A nanobody against the helical face of HypA

The surface this nanobody covered in the models is a mostly helical patch on HypA, a hydrogenase maturation factor from Eubacteriales. It takes in the target's N-terminus and a second helix, where leucine, phenylalanine and methionine side chains lie among lysines and an arginine. All structures and binding outcomes here were computed, and none was tested by experiment.

The target sequence: MHELSVTKSVLQLVIKHAEANKVSKVVGVKLEIGEMRDIVEDLMQKCFLFMARGTVAEGAAVKINVIPLTCICRDCNEVFPVDSHKGFDNLSCPKCGGINLVPYTGQEFFIKEIDVV

The starting nanobody: QVQLVESGGGLVQAGGSLRLSCAASGSIYGFALMGWYRQAPGKQRDFLAVIDIDGDKDYADSVKGRFTISRDNAKNTAYLQMNSLKVEDTAVYYCAAIENTPSHGIYWGQGTQVTVSS

Here is the predicted structure of the unmutated complex.
């Protein structure tokens, strides 16, 4: 399951951060995750709850900000959102009609903030 | 309605092995995650091992290399193979699970005692 592997990685980084900074309690973790990562937010939060038990991060609130999928048109440099429900067939730039499109946002995964006491 | 029942606990000598089972019932959707925890007298309940529906696993550092989690999805049952047991492994062992539904309901078993004698 994708959420378990990702949660393991996040928790390891949070614990290393807390140890390096001699923090006794982590109370929050804020993540930014691209829409293309296809993370089920509630499941990831519950995986964290399960795995953090007995660590410095036990009970920490996990907040996830989902970064929307966008493309950039290579013909006119317009950046526009992509509706994942419609698929990618016949996708064209809304400004110029071009089809020379590449992903711009929606693939991110990083820890934005770790809140401590 | 969802119930988790642990079994296989008991008394074992240090250096021995024990296999715990957690039988889950009451769900037609199955479980996204099944895991094992323990609580020693006077301590908090600590994470030991977790396994997802695809068989991916994780372990607490304290039990890596000694404990192995597995599951049988057809039976909705998780197992904890505990080898090289130490006196400090003495605890009540709990099963937990997350149901494979959009609400991701969380369920706990009643626990089974494991006692490791020197």
């Amino acid at each position: 399951m994708h959420e378990l592997s990702v949660t393991k990685s996040v928790l390891q980084l949070v614990i290393k951060h807390a140890e390096a900074n001699k923090v006794s309690k982590v109370v929050g973790v804020k993540l930014e995750i691209g829409e293309m990562r296809d993370i089920v937010e509630d499941l990831m939060q519950k995986c964290f709850l399960f795995m953090a038990r007995g660590t410095v991060a036990e009970g920490a609130a996990v907040k996830i900000n989902v970064i929307p999928l966008t493309c950039i048109c290579r013909d006119c440099n317009e950046v526009f959102p992509v509706d994942s429900h419609k698929g990618f067939d016949n996708l064209s730039c809304p400004k110029c009609g071009g089809i020379n499109l590449v992903p711009y946002t929606g693939q991110e995964f990083f820890i934005k903030e770790i809140d401590v006491v | 309605q969802v119930q988790l029942v642990e079994s296989g606990g008991g008394l074992v000598q240090a250096g021995g092995s024990l296999r715990l089972s957690c039988a889950a019932s009451g769900s037609i959707y199955g479980f996204a995650l099944m895991g094992w925890y323990r609580q020693a007298p006077g301590k908090q309940r600590d994470f030991l091992a977790v396994i997802d529906i695809d068989g991916d696993k994780d372990y607490a550092d304290s039990v890596k290399g000694r404990f192995t989690i597995s599951r049988d999805n057809a039976k909705n049952t998780a197992y904890l193979q505990m080898n090289s047991l130490k006196v400090e492994d003495t605890a009540v062992y709990y099963c937990a699970a997350i149901e494979n539904t959009p609400s991701h309901g969380i369920y706990w078993g009643q626990g089974t005692q494991v006692t490791v004698s020197s």

Residues are numbered sequentially along each chain, without an antibody numbering scheme. At the start, the binder's CDR2 loop covered target M1, L4 and K8, its CDR3 loop lay against target L43, K46 and F50, and its framework met target F50, M51 and R53. Every substitution was made in the binder, on the best design so far, called the current lead.

The first trial was D52H, in CDR2. The aspartate hydrogen-bonded to the backbone of target M1 and rested against M1 and L4. Compared with the starting design, D52H produced far looser predicted binding. The variant could not be placed reliably on the target. Perhaps this arrangement depended on the aspartate's hydrogen bond, which a bulkier ring could not reproduce.

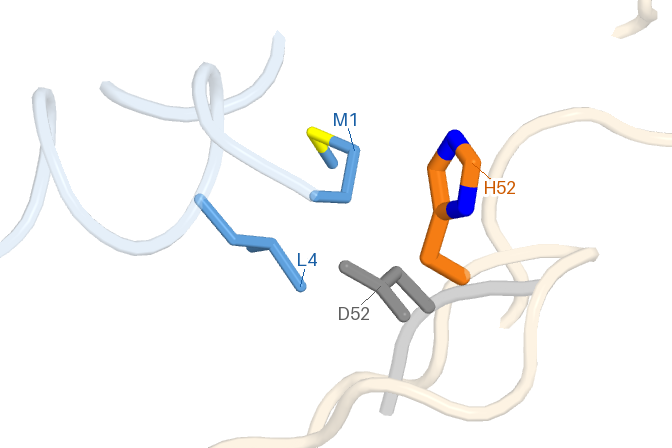
D52H beside target M1 and L4, with the old side chain in gray, the new one in orange and target residues in blue. Here and below, any dashes link polar atoms that lie close in one sampled model; the text goes by what most predictions agree on, which may be fewer bonds.

Next came T101S+H104D, in CDR3. T101 had no steady contact, while H104 hydrogen-bonded to target D42, lay against L43 and K46, and made a backbone hydrogen bond to K46. The predicted call was better, and the pair became the current lead. S101 now made a backbone hydrogen bond to target K46, and D104 only grazed L49.

The whole binder also shifted. Its L33 moved from target L4 to K46, its V50 reached target F50, its Y59 gained a backbone hydrogen bond to K8, and its D52 let go of M1. The gain may have come from this new seating, and neither substitution can take the credit alone.

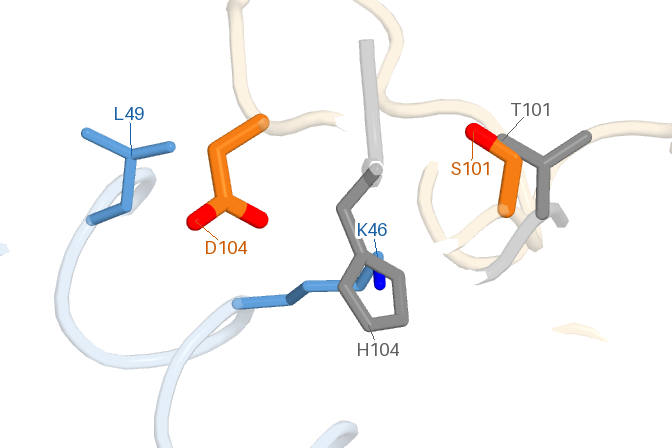
T101S+H104D near target K46 and L49, with the old binder laid onto the new pose.

D58Y replaced a CDR2 aspartate that touched target K8 and M51 and formed a salt bridge with K8. Once it was introduced, the predicted interaction weakened. The tyrosine touched target L4, K8 and M51, but the salt bridge was gone, as were the links from binder Y59 and D61 to K8. Extra hydrophobic contact apparently could not make up for losing the polar network around that lysine.

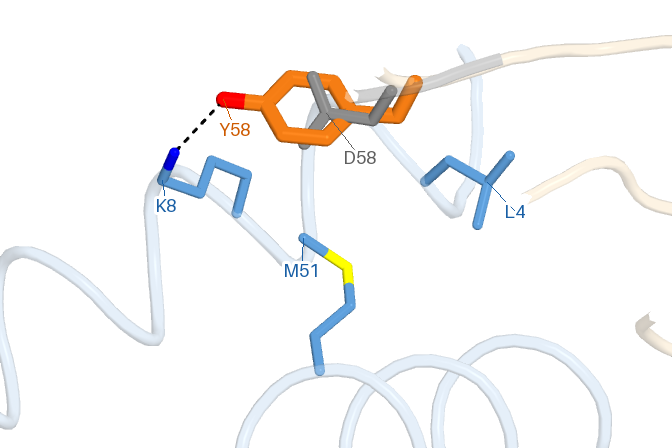
D58Y with target L4, K8 and M51.

S101D changed the serine whose backbone hydrogen-bonded to target K46. Between the current lead and this variant, the prediction favored neither, so the serine stayed. D101 hardly reached K46, but binder N100 took up a backbone hydrogen bond to it, which may have compensated.

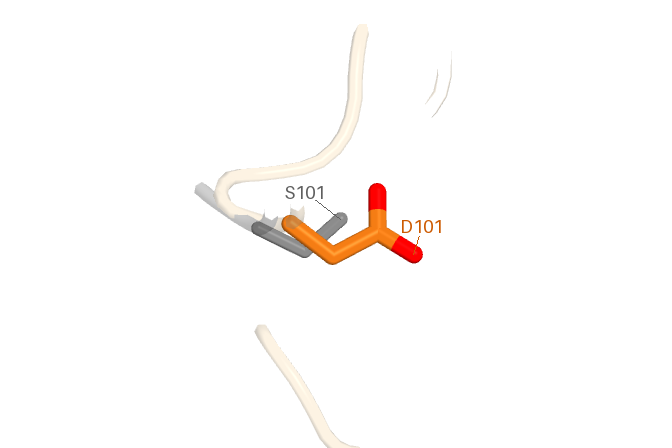
S101D, with no target residue close enough to be drawn.

A96F concerned a small residue at the base of CDR3 that sat against target F50. Grafting it onto the current lead greatly loosened the predicted grip. No dependable model of the complex emerged. The alanine probably left room for the target's ring, and a second ring competed for that space.

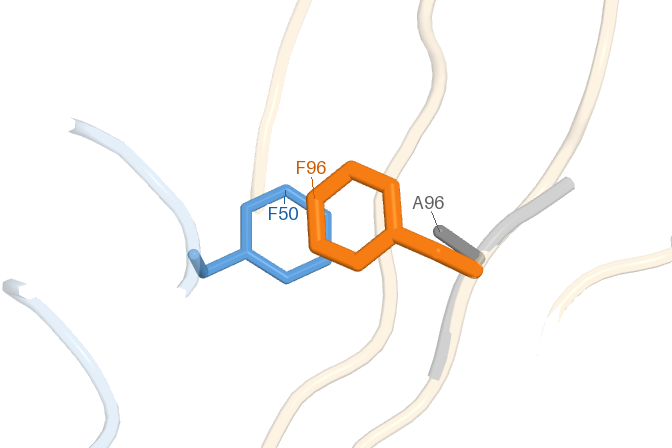
A96F beside target F50, with the variant laid onto the earlier design's pose.

In M34K+I106W, the CDR1 methionine had only brushed target F50, and the CDR3 isoleucine had rested on L49. Compared with the current lead, the pair gave much looser predicted binding. K34 remained marginal, W106 lay against target F50 and R53, and binder D52 came near the like-charged target E3. Position 34 usually faces a nanobody's core, where lysine would be costly, and tryptophan may have crowded the interface, but the trial could not separate these possibilities.

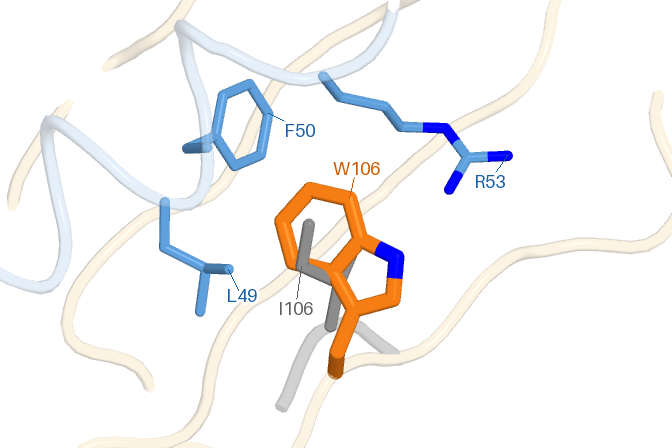
I106W with target L49, F50 and R53.

D56N removed the charge from a CDR2 residue that hydrogen-bonded to target H2 and touched H2 and L4. The computed call was no difference, and the aspartate was kept. Asparagine preserved the bond and contact with H2, though not the contact with L4. A short polar side chain seemed sufficient here, charged or not.

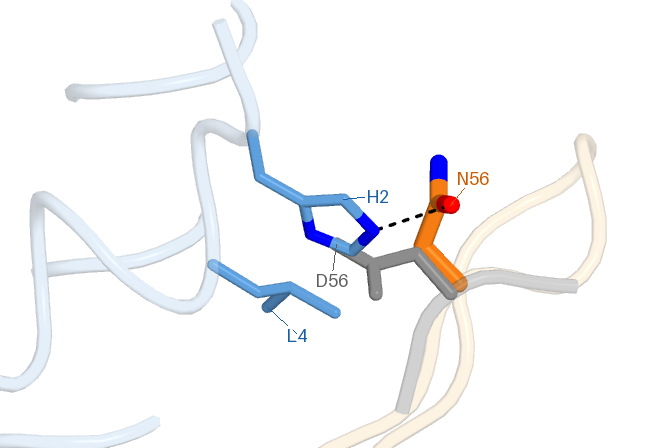
D56N with target H2 and L4.

V50W replaced the CDR2 valine nestled against target L4 and F50. With it in place, the predicted interaction weakened sharply. The models settled on no convincing arrangement. Tryptophan is hydrophobic like valine, but was probably too large to fit where the two target helices met the binder.

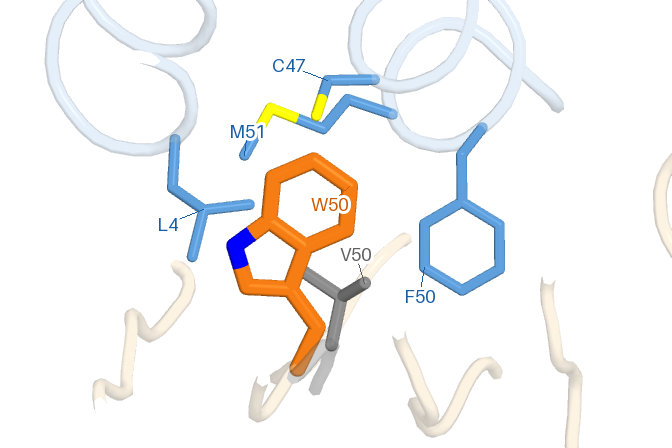
V50W with target L4, C47, F50 and M51.

L33E changed the CDR1 leucine that lay against target K46, C47 and F50. Of the two designs, the current lead was the better predicted binder by far. The variant had no trustworthy placement. Although a lysine was nearby, the glutamate would probably have been buried against cysteine and phenylalanine, giving up water with little in return.

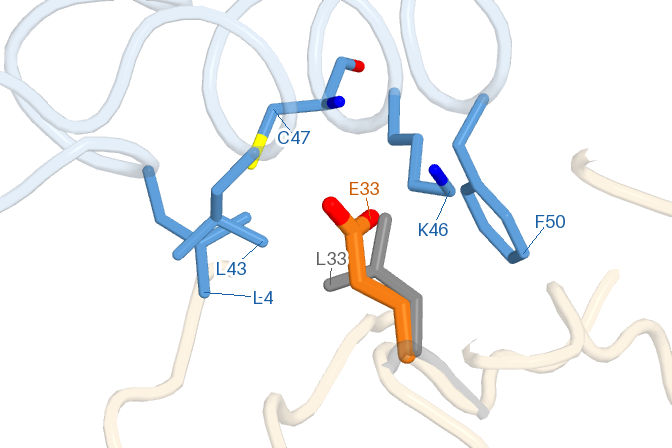
L33E with target L4, L43, K46, C47 and F50, the variant laid onto the earlier design's pose.

L33F put an aromatic ring in place of the same leucine, next to target K46, C47 and F50. This loosened the modelled grip. The ring kept K46 and C47 and reached target L4, but lost F50. Being hydrophobic was apparently not enough, and the flat, rigid shape may have fitted poorly.

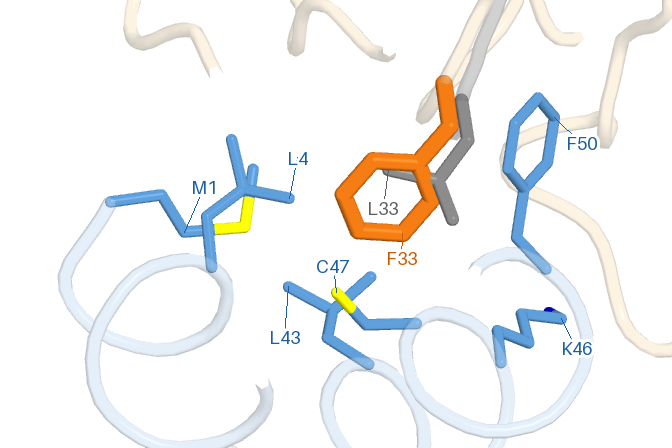
L33F with target M1, L4, L43, K46, C47 and F50.

L33M exchanged that leucine for a flexible, unbranched side chain. Against the current lead, it produced looser predicted binding. Methionine retained target K46, C47 and F50 and added L4 and L43, so its contacts do not explain the result. Taken together, the three variants suggest a preference for leucine's compact, branched, nonpolar shape, and L33 stayed.

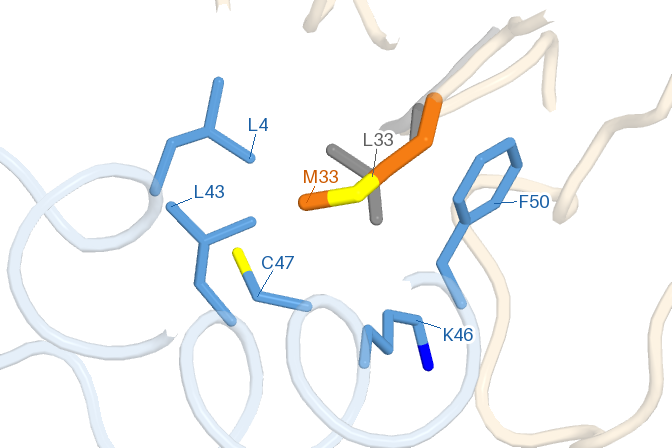
L33M with target L4, L43, K46, C47 and F50.

D58E lengthened the aspartate that touched target M51 and formed a salt bridge with K8. The predicted call was better, and the variant became the current lead. Glutamate kept the salt bridge and lay along target L4, S5 and K8, while binder V50 took over the contact with M51. The extra methylene probably let it cover more of the helix while retaining the charge that tyrosine had lacked.

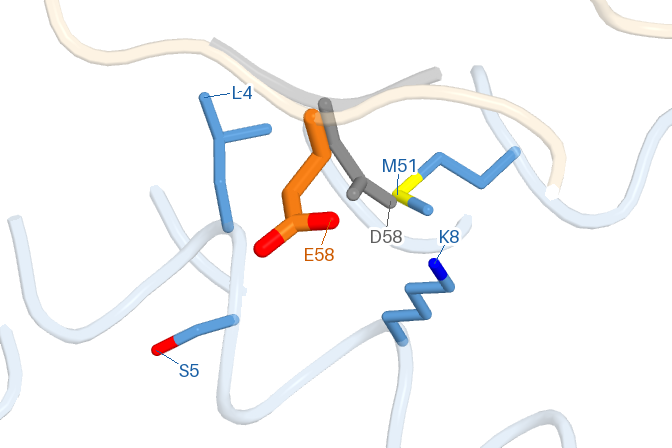
D58E with target L4, S5, K8 and M51.

I106L rearranged the branching of the isoleucine resting on target L49. Once it was introduced, the predicted interaction persisted essentially unaltered, and the isoleucine stayed. Leucine touched target F50 and R53 instead, seemingly an even trade of one contact surface for another.

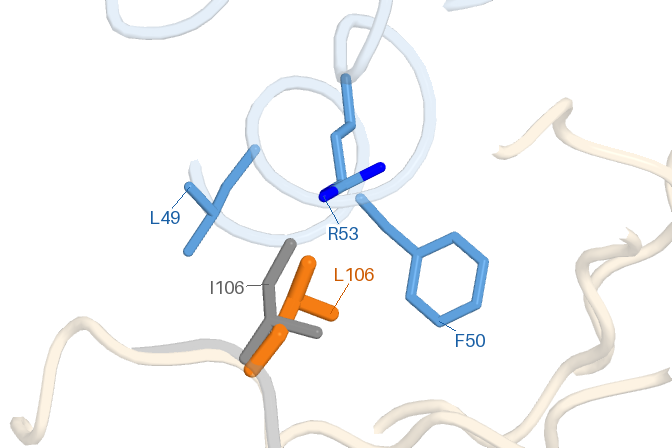
I106L with target L49, F50 and R53.

D52H was then tried on the current lead, where the aspartate touched only target L4. Neither design came out as the better predicted binder, so D52 remained. The histidine lay against target L43. The same substitution had been very costly in the first trial, when D52 still hydrogen-bonded to target M1. The shift in pose had ended that role, which may have made the position more forgiving.

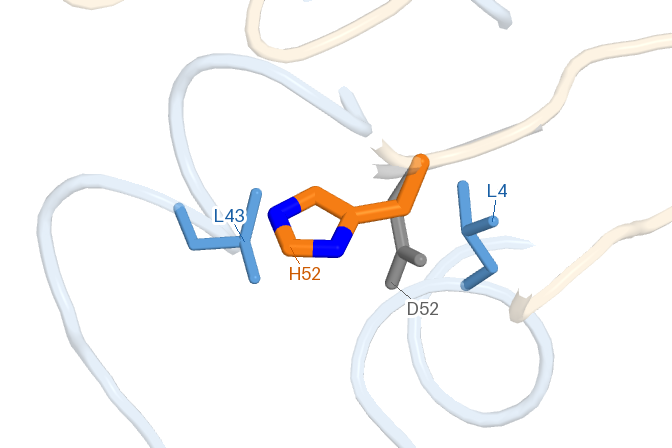
D52H with target L4 and L43.

D52H+E99P changed that aspartate beside target L4 along with a CDR3 glutamate that only skimmed K46. Grafting the pair onto the current lead left the predicted grip about the same, and it was not kept. H52 touched target M1 and L43, binder D56 gained contact with L4, and P99 stayed peripheral. Since D52H alone had been neutral, the loop appeared to tolerate proline without benefiting from it.

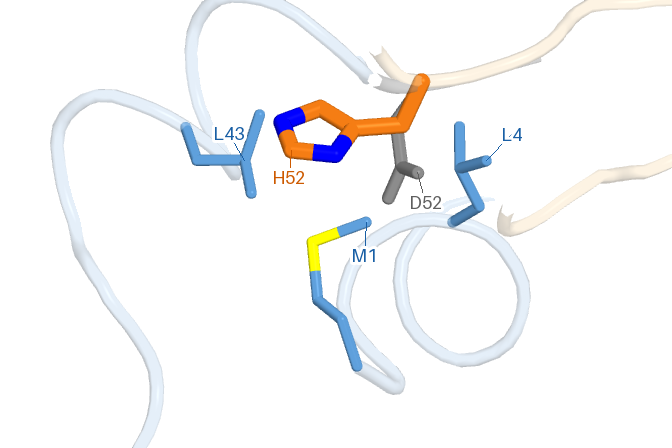
D52H, from the D52H+E99P variant, with target M1, L4 and L43.

K57T+I106L combined a change to a CDR2 lysine that scarcely reached target L4 with another to the isoleucine on L49. The pair produced predicted binding equivalent to the current lead's and was set aside. T57 remained at the fringe, and L106 touched target F50. With I106L already neutral by itself, the lysine probably contributed little.

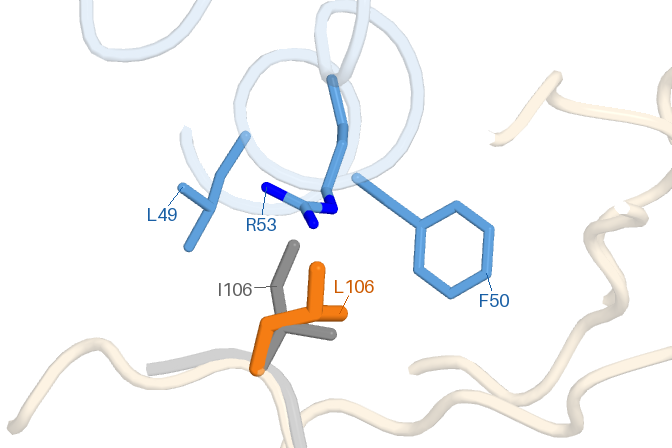
I106L, from the K57T+I106L variant, with target L49, F50 and R53.

D56E+E58D swapped the lengths of two acidic side chains. In the current lead, D56 touched target M1 and hydrogen-bonded to its backbone, while E58 lay along L4, S5 and K8, with a salt bridge to the lysine. The computed call was worse. E56 lost the hydrogen bond and made only glancing contact. D58 kept the salt bridge but traded L4 and S5 for M51, which binder V50 no longer touched. Undoing D58E likely explains at least part of the loss, while the effect of D56E alone is unknown.

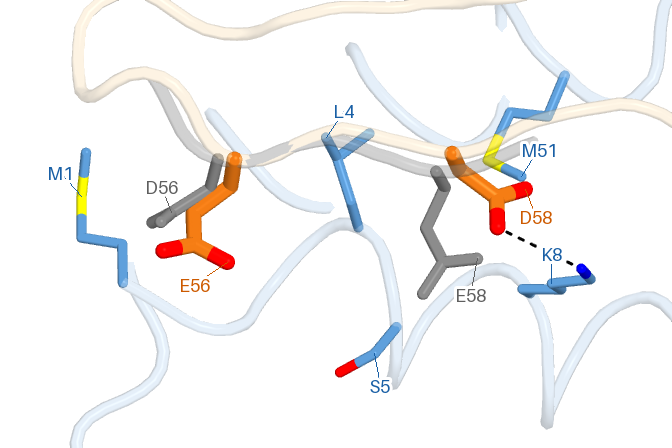
D56E+E58D with target M1, L4, S5, K8 and M51.

V50R+I106S replaced the valine against target L4, F50 and M51 and the isoleucine against L49. With both introduced, the predicted interaction weakened greatly. The variant could not be positioned with any certainty. A long, charged arginine would suit that hydrophobic spot poorly, and serine would offer L49 little surface, but either or both could have been responsible.

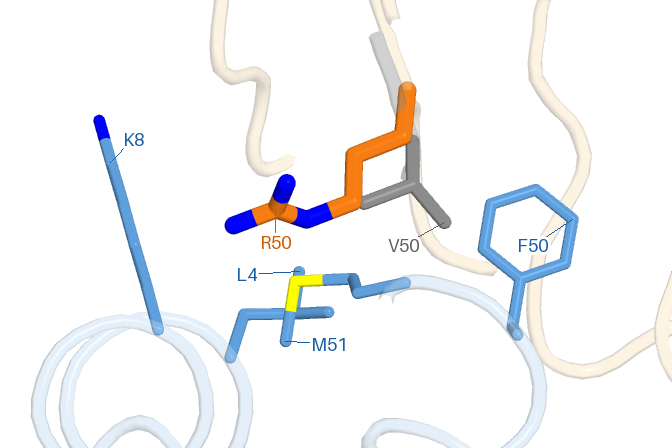
V50R, from the V50R+I106S variant, with target L4, K8, F50 and M51.

The best design overall carried D58E+T101S+H104D. Its predicted binding was far better than the starting design's, although the modelled interface was only moderately confident.

The final sequence: QVQLVESGGGLVQAGGSLRLSCAASGSIYGFALMGWYRQAPGKQRDFLAVIDIDGDKEYADSVKGRFTISRDNAKNTAYLQMNSLKVEDTAVYYCAAIENSPSDGIYWGQGTQVTVSS

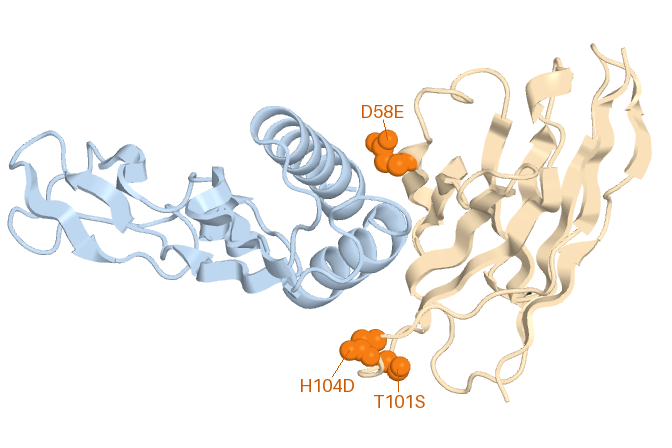
The whole final complex, with the target in pale blue, the binder in pale orange and the side chains that differ from the start as orange spheres.

For this target, the predictions favor a close hydrophobic fit around its F50, supplied by binder L33, Y37, F47, V50, A96 and I98, with Y37 also hydrogen-bonding to the F50 backbone. They favor leucine at 33, valine at 50 and alanine at 96. Bulkier rings at these three positions are best avoided, as is burying a charge, and even methionine fell short at 33. Binder position 106, at the edge of this patch, accepted isoleucine or leucine.

Around that center, the models favor an acidic partner for target K8, preferably glutamate at binder position 58, supported by D61 and the backbone of Y59. A short polar residue suits 56, near the target's N-terminus, and CDR3 can hold target K46 through its backbone. Binder positions 52, 57, 99 and 101 tolerated the changes tried in the shifted pose, though the tolerance at 52 should not be assumed in any other.